The target was a carboxymuconolactone decarboxylase family protein from Gammaproteobacteria.

Target sequence: MTQTEHLQLINEFETHYGYDSQYMRDLLKTSPSGYQKFSDMLPLARHNELLDAESYWVSKFAAMKVQDCGECLQLNVKMALESDIDTEIVVAAVKDPDSLSNDLRDLYDYSTSIAKNEASDNALTDRMKARFSKGQLLEIGLSVSTAALFPTIKRALGITKSCSIIDISI

Starting minibinder sequence: SPEEVIERLRRLKREAEERAAEGLNPPRNRRRARFAQALIDLVEAGVDLPEARRLAIELLGPETDFMLSSEIFQEVFN

Co-folded model of the target and the binder:
């Protein structure tokens, strides 16, 4: 893809989600080859073939909340609402995790522990391994790890705002 | 060329249909196949690929995942 084609996709993404994408344009200008690799991380972050939509997004939101980037969380809410997930699950994962079903709360807690690099309870880990295939656990890992990718770049640039400052609209 | 774009889109559509039939995220793969078909129709009608993507997003409306449209566009250029 040309630099002009990349710029056009960045501008359309920014317009569609209302998400400040200037750092993406800055990366493209600084390193076109680095931006090409970065652009492949967007579909990696959305890789979801074995997980159901609820499990994918609950794991993503748990990890996104650890990252404490309010604009990043708002972006992912908009993406989730374009997918096959009930709005009530999005509201619960983002604003009221205690209202999640027991299975989704387990996944929320497990994903939070992974994102924080904290030891999970052995019983919780055993329930996750009993419920999910290795392929599904790999997709949870991709969901959680890629939740950190974009906020971490933005923190290196000093351009994140805490979730406590940003009022998440659903 | 338009013919090369259409052939890549037909391959993407077939692959999405096959993955849906295999039970791999069937709703998302069916949306991928529908979006690929909308692009085929527009490119066959002489619309260039960037404009075809914008028109297909508008035509399919709520059935379109915006990120999916970008993924398909990038795959055609790879």
């Amino acid at each position: 893809m040309t630099q002009t084609e990349h710029l056009q996709l960045i501008n359309e993404f920014e317009t569609h989600y209302g998400y400040d994408s200037q750092y993406m344009r800055d990366l493209l200008k600084t390193s076109p080859s680095g931006y090409q690799k970065f652009s492949d991380m967007l579909p990696l972050a959305r890789h979801n073939e074995l997980l159901d939509a609820e499990s994918y997004w609950v794991s993503k939101f748990a990890a996104m909340k650890v990252q404490d980037c309010g604009e990043c969380l708002q972006l992912n809410v908009k993406m989730a609402l374009e997918s096959d997930i009930d709005t009530e699950i999005v509201v619960a994962a983002v604003k009221d995790p205690d209202s999640l079903s027991n299975d989704l709360r387990d996944l929320y807690d497990y994903s939070t522990s992974i994102a924080k690099n904290e030891a999970s309870d052995n019983a919780l880990t055993d329930r996750m391994k009993a419920r999910f295939s290795k392929g599904q656990l790999l997709e949870i890992g991709l969901s959680v790890s890629t939740a950190a990718l974009f906020p971490t770049i933005k923190r290196a640039l000093g351009i994140t705002k805490s979730c406590s400052i940003i009022d998440i609209s659903i | 060329s338009p013919e090369e774009v259409i052939e890549r889109l037909r391959r993407l559509k077939r692959e999405a249909e096959e993955r849906a039939a295999e039970g791999l995220n069937p709703p998302r793969n069916r949306r991928r196949a529908r979006f690929a078909q909308a692009l085929i129709d527009l490119v066959e009608a002489g619309v260039d690929l960037p404009e075809a993507r914008r028109l297909a997003i508008e035509l399919l409306g709520p059935e379109t995942d915006f990120m999916l449209s970008s993924e398909i566009f990038q795959e055609v250029f790879n």

All structures and binding outcomes described here were predicted by computation rather than measured.

The first candidate changed the binder's serine 70 to valine, glutamine 74 to arginine and phenylalanine 77 to lysine, and the prediction was far better binding. Ser70 had made no stable contact, whereas valine packed against target Leu9. Arg74 preserved the glutamine's contacts with target Met1 and Ser39 and added a salt bridge to Asp40. Lys77, still against Met1, replaced packing on target Glu5 with a salt bridge. Pairing positive side chains with exposed acids plausibly helped, as did the new hydrophobic contact, although their shares could not be separated. This candidate became the reference, the design on which further substitutions were built and judged.

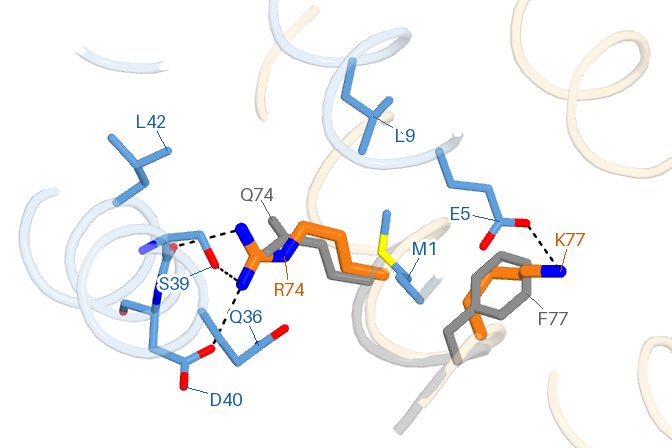
Glutamine 74 to arginine and phenylalanine 77 to lysine near target Met1, Glu5, Ser39 and Asp40, with old side chains in gray, new ones in orange and target residues in blue. In every panel, a dashed line is a polar contact in that particular model; a bond that most other predictions lack is treated as absent in the text.

With arginine 31 changed to threonine, valine 70 to serine and arginine 74 to phenylalanine, predicted binding fell sharply. No reliable complex emerged, so only the former contacts offered an explanation. Threonine and phenylalanine could not reproduce the salt bridges to target Asp84 and Asp40, and serine offered little nonpolar surface to target Leu9.

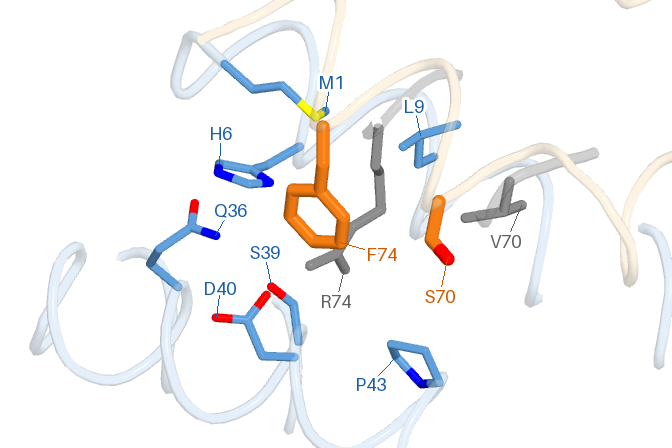
Arginine 74 to phenylalanine and valine 70 to serine, overlaid on the reference pose near target Leu9, Ser39 and Asp40.

A candidate combining arginine 28 to phenylalanine, arginine 53 to leucine, arginine 54 to alanine and aspartate 65 to serine trailed the reference widely in predicted binding. Its placement was uncertain. The charges that had paired Arg53 and Arg54 with target Glu12, and Asp65 with target Arg46, were gone, which may have outweighed any relief of repulsion between Arg28 and target Arg46.

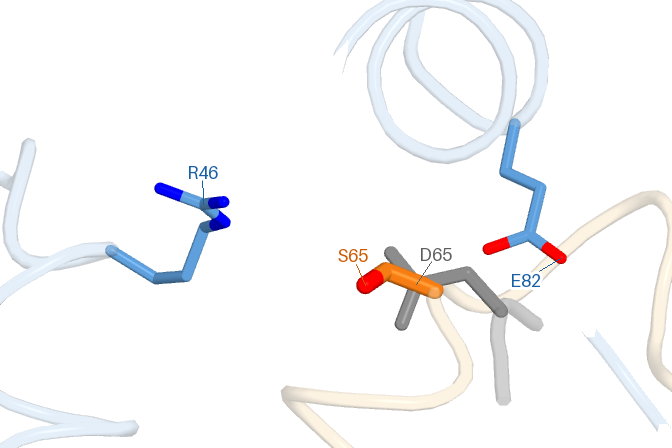
Aspartate 65 to serine, shown with target Arg46 and Glu82.

The phenylalanine 66 to alanine variant was dropped, as it was predicted to bind far worse. The ring, on the binder's fourth helix, had rested against target Glu12, Phe13, His16 and Tyr17. A methyl group could cover little of this largely aromatic patch, and the absence of a credible pose after this lone substitution suggested that Phe66 anchored the interface.

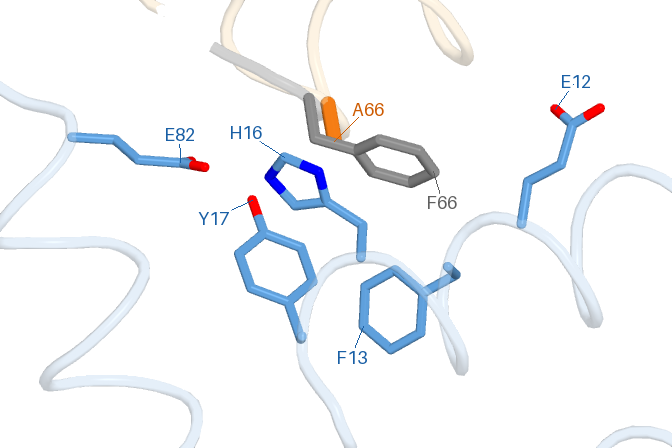
Phenylalanine 66 to alanine beside target Glu12, Phe13, His16 and Tyr17.

For aspartate 65 to histidine, glutamate 71 to glutamine, phenylalanine 73 to glutamine and arginine 74 to asparagine, the prediction was worse binding. Gln71 still packed on target Pro43, but His65 lost the salt bridge to target Arg46, and Gln73 only grazed target Met1 and Leu9. The shorter, neutral Asn74 retained Met1 while losing Ser39 and Asp40. These losses probably acted together, and the reference stood.

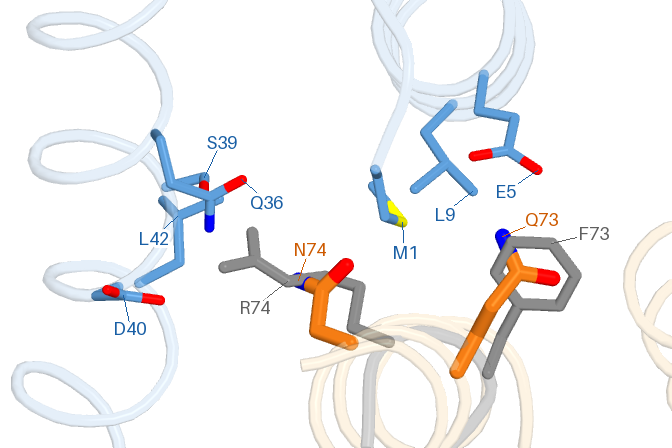
Arginine 74 to asparagine and phenylalanine 73 to glutamine near target Met1, Leu9, Ser39 and Asp40.

With leucine 24 changed to glutamate, asparagine 25 to aspartate, arginine 54 to phenylalanine and phenylalanine 66 to glutamine, modelled binding dropped steeply. The binder could not be placed reliably. Losing the ring at position 66 might have sufficed, but the candidate also gave up a salt bridge to target Glu12 and put negative charges in a loop that had lain against target Glu49.

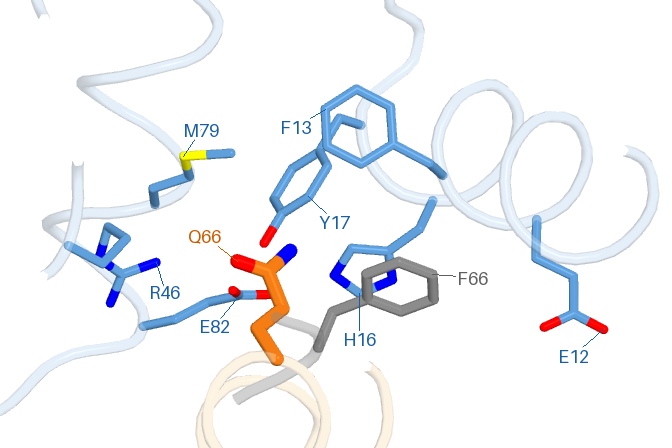
Phenylalanine 66 to glutamine, overlaid on the reference pose near target Phe13, His16 and Tyr17.

Predicted binding by the variant with glycine 23 to phenylalanine, phenylalanine 66 to methionine and phenylalanine 73 to serine fell far short of the reference. Again there was no dependable pose. Methionine is hydrophobic but lacks a flat face for the target's aromatic patch, and serine was probably too small to cover target Met1 and Leu9. Gly23 had no persistent contact, though replacing it could have strained its loop.

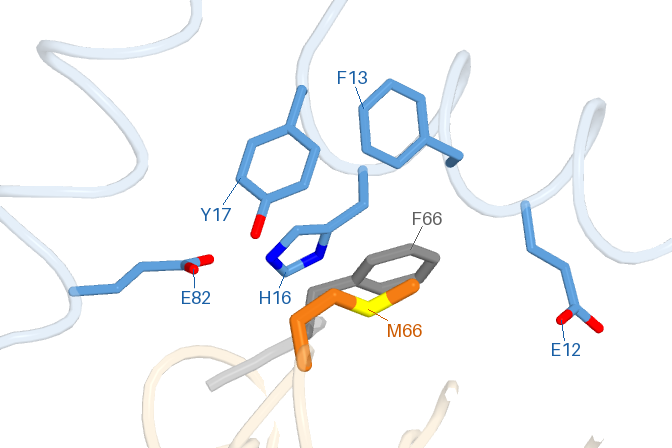
Phenylalanine 66 to methionine beside target Phe13, His16 and Tyr17.

The proline 50 to methionine variant was kept, since it was predicted to bind better. Proline, on the binder's third helix, had not engaged the target, whereas the longer, flexible methionine packed against target Glu5, Gln8 and Leu9. Binder Arg53 also gained packing on Leu9, and binder Asn25 a hydrogen bond to target Asn48. Fuller coverage of the target's first helix was the likely benefit, and this became the reference.

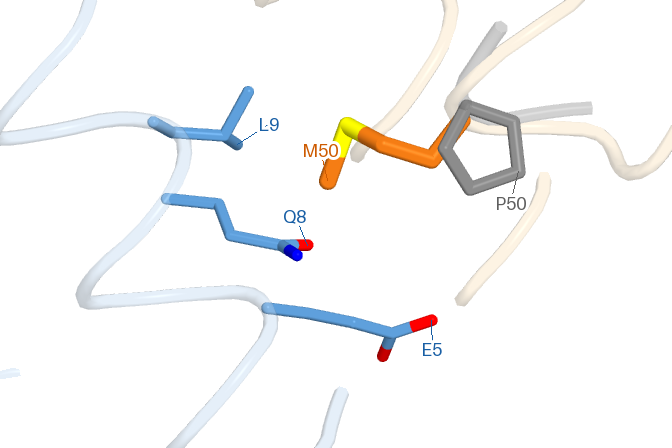
Proline 50 to methionine beside target Glu5, Gln8 and Leu9.

Changing leucine 24 to isoleucine, arginine 53 to leucine, phenylalanine 66 to leucine and phenylalanine 73 to valine gave a far worse binding prediction. Ile24, like the leucine, only brushed target Glu49. Leu66 still met target Phe13, His16 and Tyr17 but no longer Glu12, which also lost its salt bridge from position 53. Val73 fell out of contact altogether. Hydrophobicity without the original size, shape or charge was apparently insufficient.

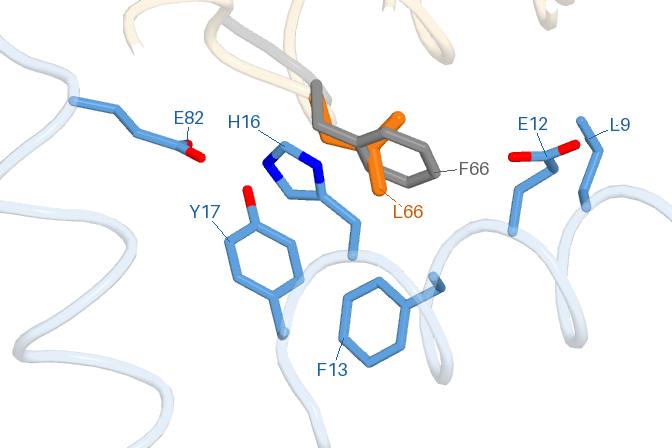
Phenylalanine 66 to leucine beside target Glu12, Phe13, His16 and Tyr17.

With proline 2 changed to arginine, predicted binding stayed about level. Neither residue, at the start of the binder's first helix, engaged the target, so the added charge had no evident partner. The substitution was not retained.

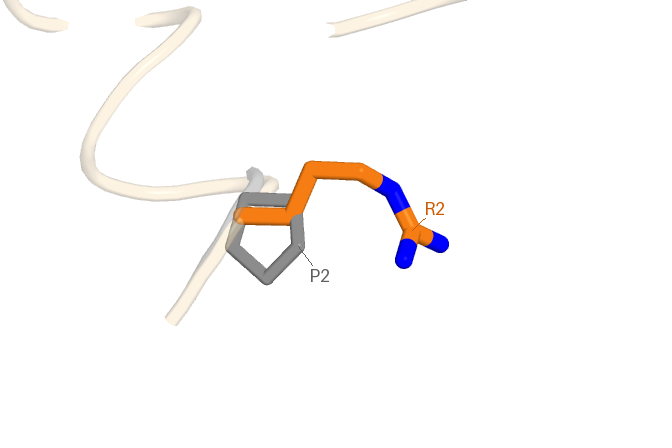
Proline 2 to arginine, with no target residue near enough to be drawn.

The candidate carrying arginine 31 to lysine, aspartate 48 to glutamate, isoleucine 57 to phenylalanine and leucine 68 to valine surpassed the reference in predicted binding. Lys31 kept the salt bridge to target Asp84 and hydrogen-bonded to the backbone of target Glu82, as did the backbone of binder Phe66. Phe57 reached target His16, which isoleucine had not. Val68 remained out of contact, and Glu48 came near the like-charged target Glu5. The gains presumably outweighed this repulsion and some lost contacts at binder Asn25 and Glu71, but no single substitution could be credited. All four entered the reference.

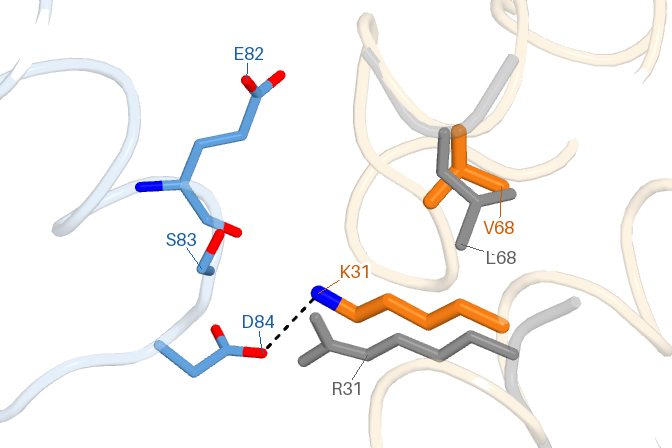
Arginine 31 to lysine and leucine 68 to valine, shown with target Glu82, Ser83 and Asp84.

The variant with leucine 24 to isoleucine, phenylalanine 57 to tyrosine, glutamate 71 to aspartate and arginine 74 to glutamate was set aside, with binding predicted to be worse. Ile24 preserved packing on target Glu49, and Asp71 gained a salt bridge to target Arg46. However, Tyr57 scarcely reached target His16, and Glu74 lost the bonds to target Ser39 and Asp40, keeping only Met1. Reversing the charge near an aspartate was a plausible cause, alongside the loss of binder Lys31's salt bridge.

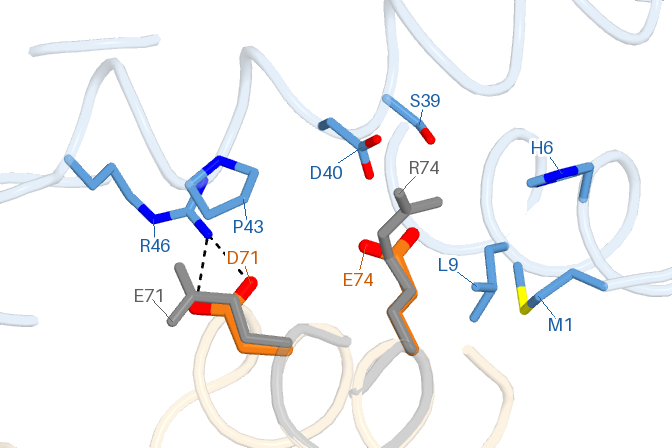
Arginine 74 to glutamate and glutamate 71 to aspartate near target Ser39, Asp40, Pro43 and Arg46.

For arginine 54 to threonine, the prediction was essentially no difference. A hydrogen bond to target Glu12 replaced the arginine's packing and salt bridge. With binder Arg53 still paired to that glutamate, the neighbouring charge seemed dispensable. The reference kept Arg54.

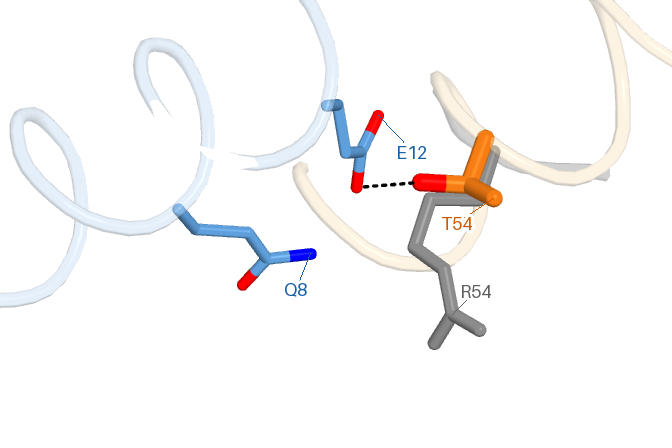
Arginine 54 to threonine beside target Gln8 and Glu12.

With asparagine 29 changed to arginine, arginine 53 to lysine, phenylalanine 57 to leucine and arginine 74 to asparagine, predicted binding fell substantially. Lys53 preserved the contacts with target Leu9 and Glu12, and Arg29 gained a hydrogen bond to the backbone of target Glu49. Yet Leu57 lost target His16, Asn74 made only glancing contacts, and the binder's Leu24 and Asn25 loosened their hold on target Glu49 and Asn48. Weakening at several separate sites probably explained the decline.

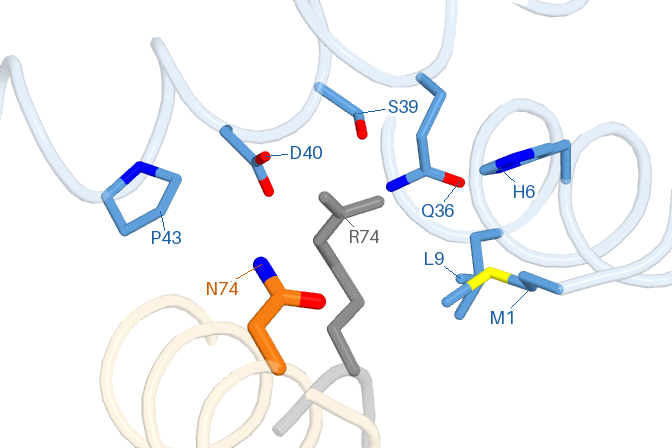
Arginine 74 to asparagine near target Met1, Ser39, Asp40 and Pro43.

Predicted binding by the phenylalanine 73 to tyrosine variant resembled that of the reference. The ring still packed on target Met1 and Glu5 and gained a hydrogen bond to Glu5, but it left Leu9, and binder Arg74 lost its salt bridge to target Asp40. Gains and losses may have cancelled, and phenylalanine stayed.

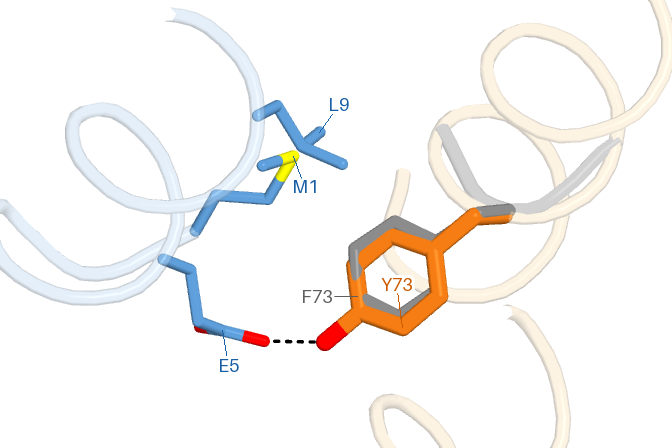
Phenylalanine 73 to tyrosine beside target Met1, Glu5 and Leu9.

The arginine 19 to alanine variant brought neither clear gain nor loss in predicted binding, and was not adopted. It removed a salt bridge from the binder's first helix to target Glu49. That pairing apparently contributed little, as is common for ion pairs exposed to water.

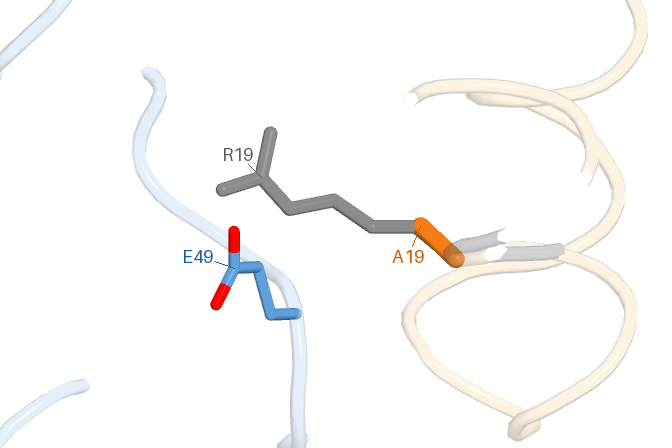
Arginine 19 to alanine, shown with target Glu49.

The best design was therefore the eleventh candidate, which differed from the start by Lys31, Glu48, Met50, Phe57, Val68, Val70, Arg74 and Lys77. It was predicted to bind far better than the starting design, with a confidently modelled interface.

Final sequence: SPEEVIERLRRLKREAEERAAEGLNPPRNRKRARFAQALIDLVEAGVELMEARRLAFELLGPETDFMVSVEIFREVKN

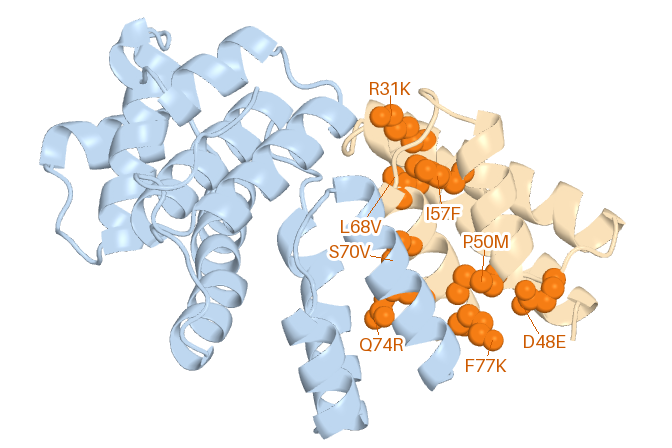
The final complex, with the target in pale blue, the binder in pale orange and side chains that differ from the start as orange spheres.

The predictions favored a binder that covered the target's first helix with well-fitting hydrophobic side chains. The clearest single-substitution evidence supported phenylalanine at binder position 66, against target Phe13, His16 and Tyr17, and methionine at 50, against target Glu5, Gln8 and Leu9. Binder Met67, never varied, packed on the same aromatic patch as Phe66. Either phenylalanine or tyrosine served at 73, over target Met1, while valine at 70 and phenylalanine at 57 were supported only in combination with other substitutions.

Around this core, the predictions favored positive binder residues facing the target's acids: Lys31 at Asp84, Arg53 at Glu12, Arg74 at Ser39 and Asp40, and Lys77 at Glu5, although none was tested alone. Binder Asn25 supplied hydrogen bonds to the target's Asn48–Glu49 loop, whereas binder positions 2, 19 and 54 tolerated the single substitutions tried. The changes to avoid, as far as the mostly combined substitutions showed, were loss of the aromatic ring at 66 or 73, removal of the positive charge at 53, and replacement of Arg74 with a neutral or acidic side chain.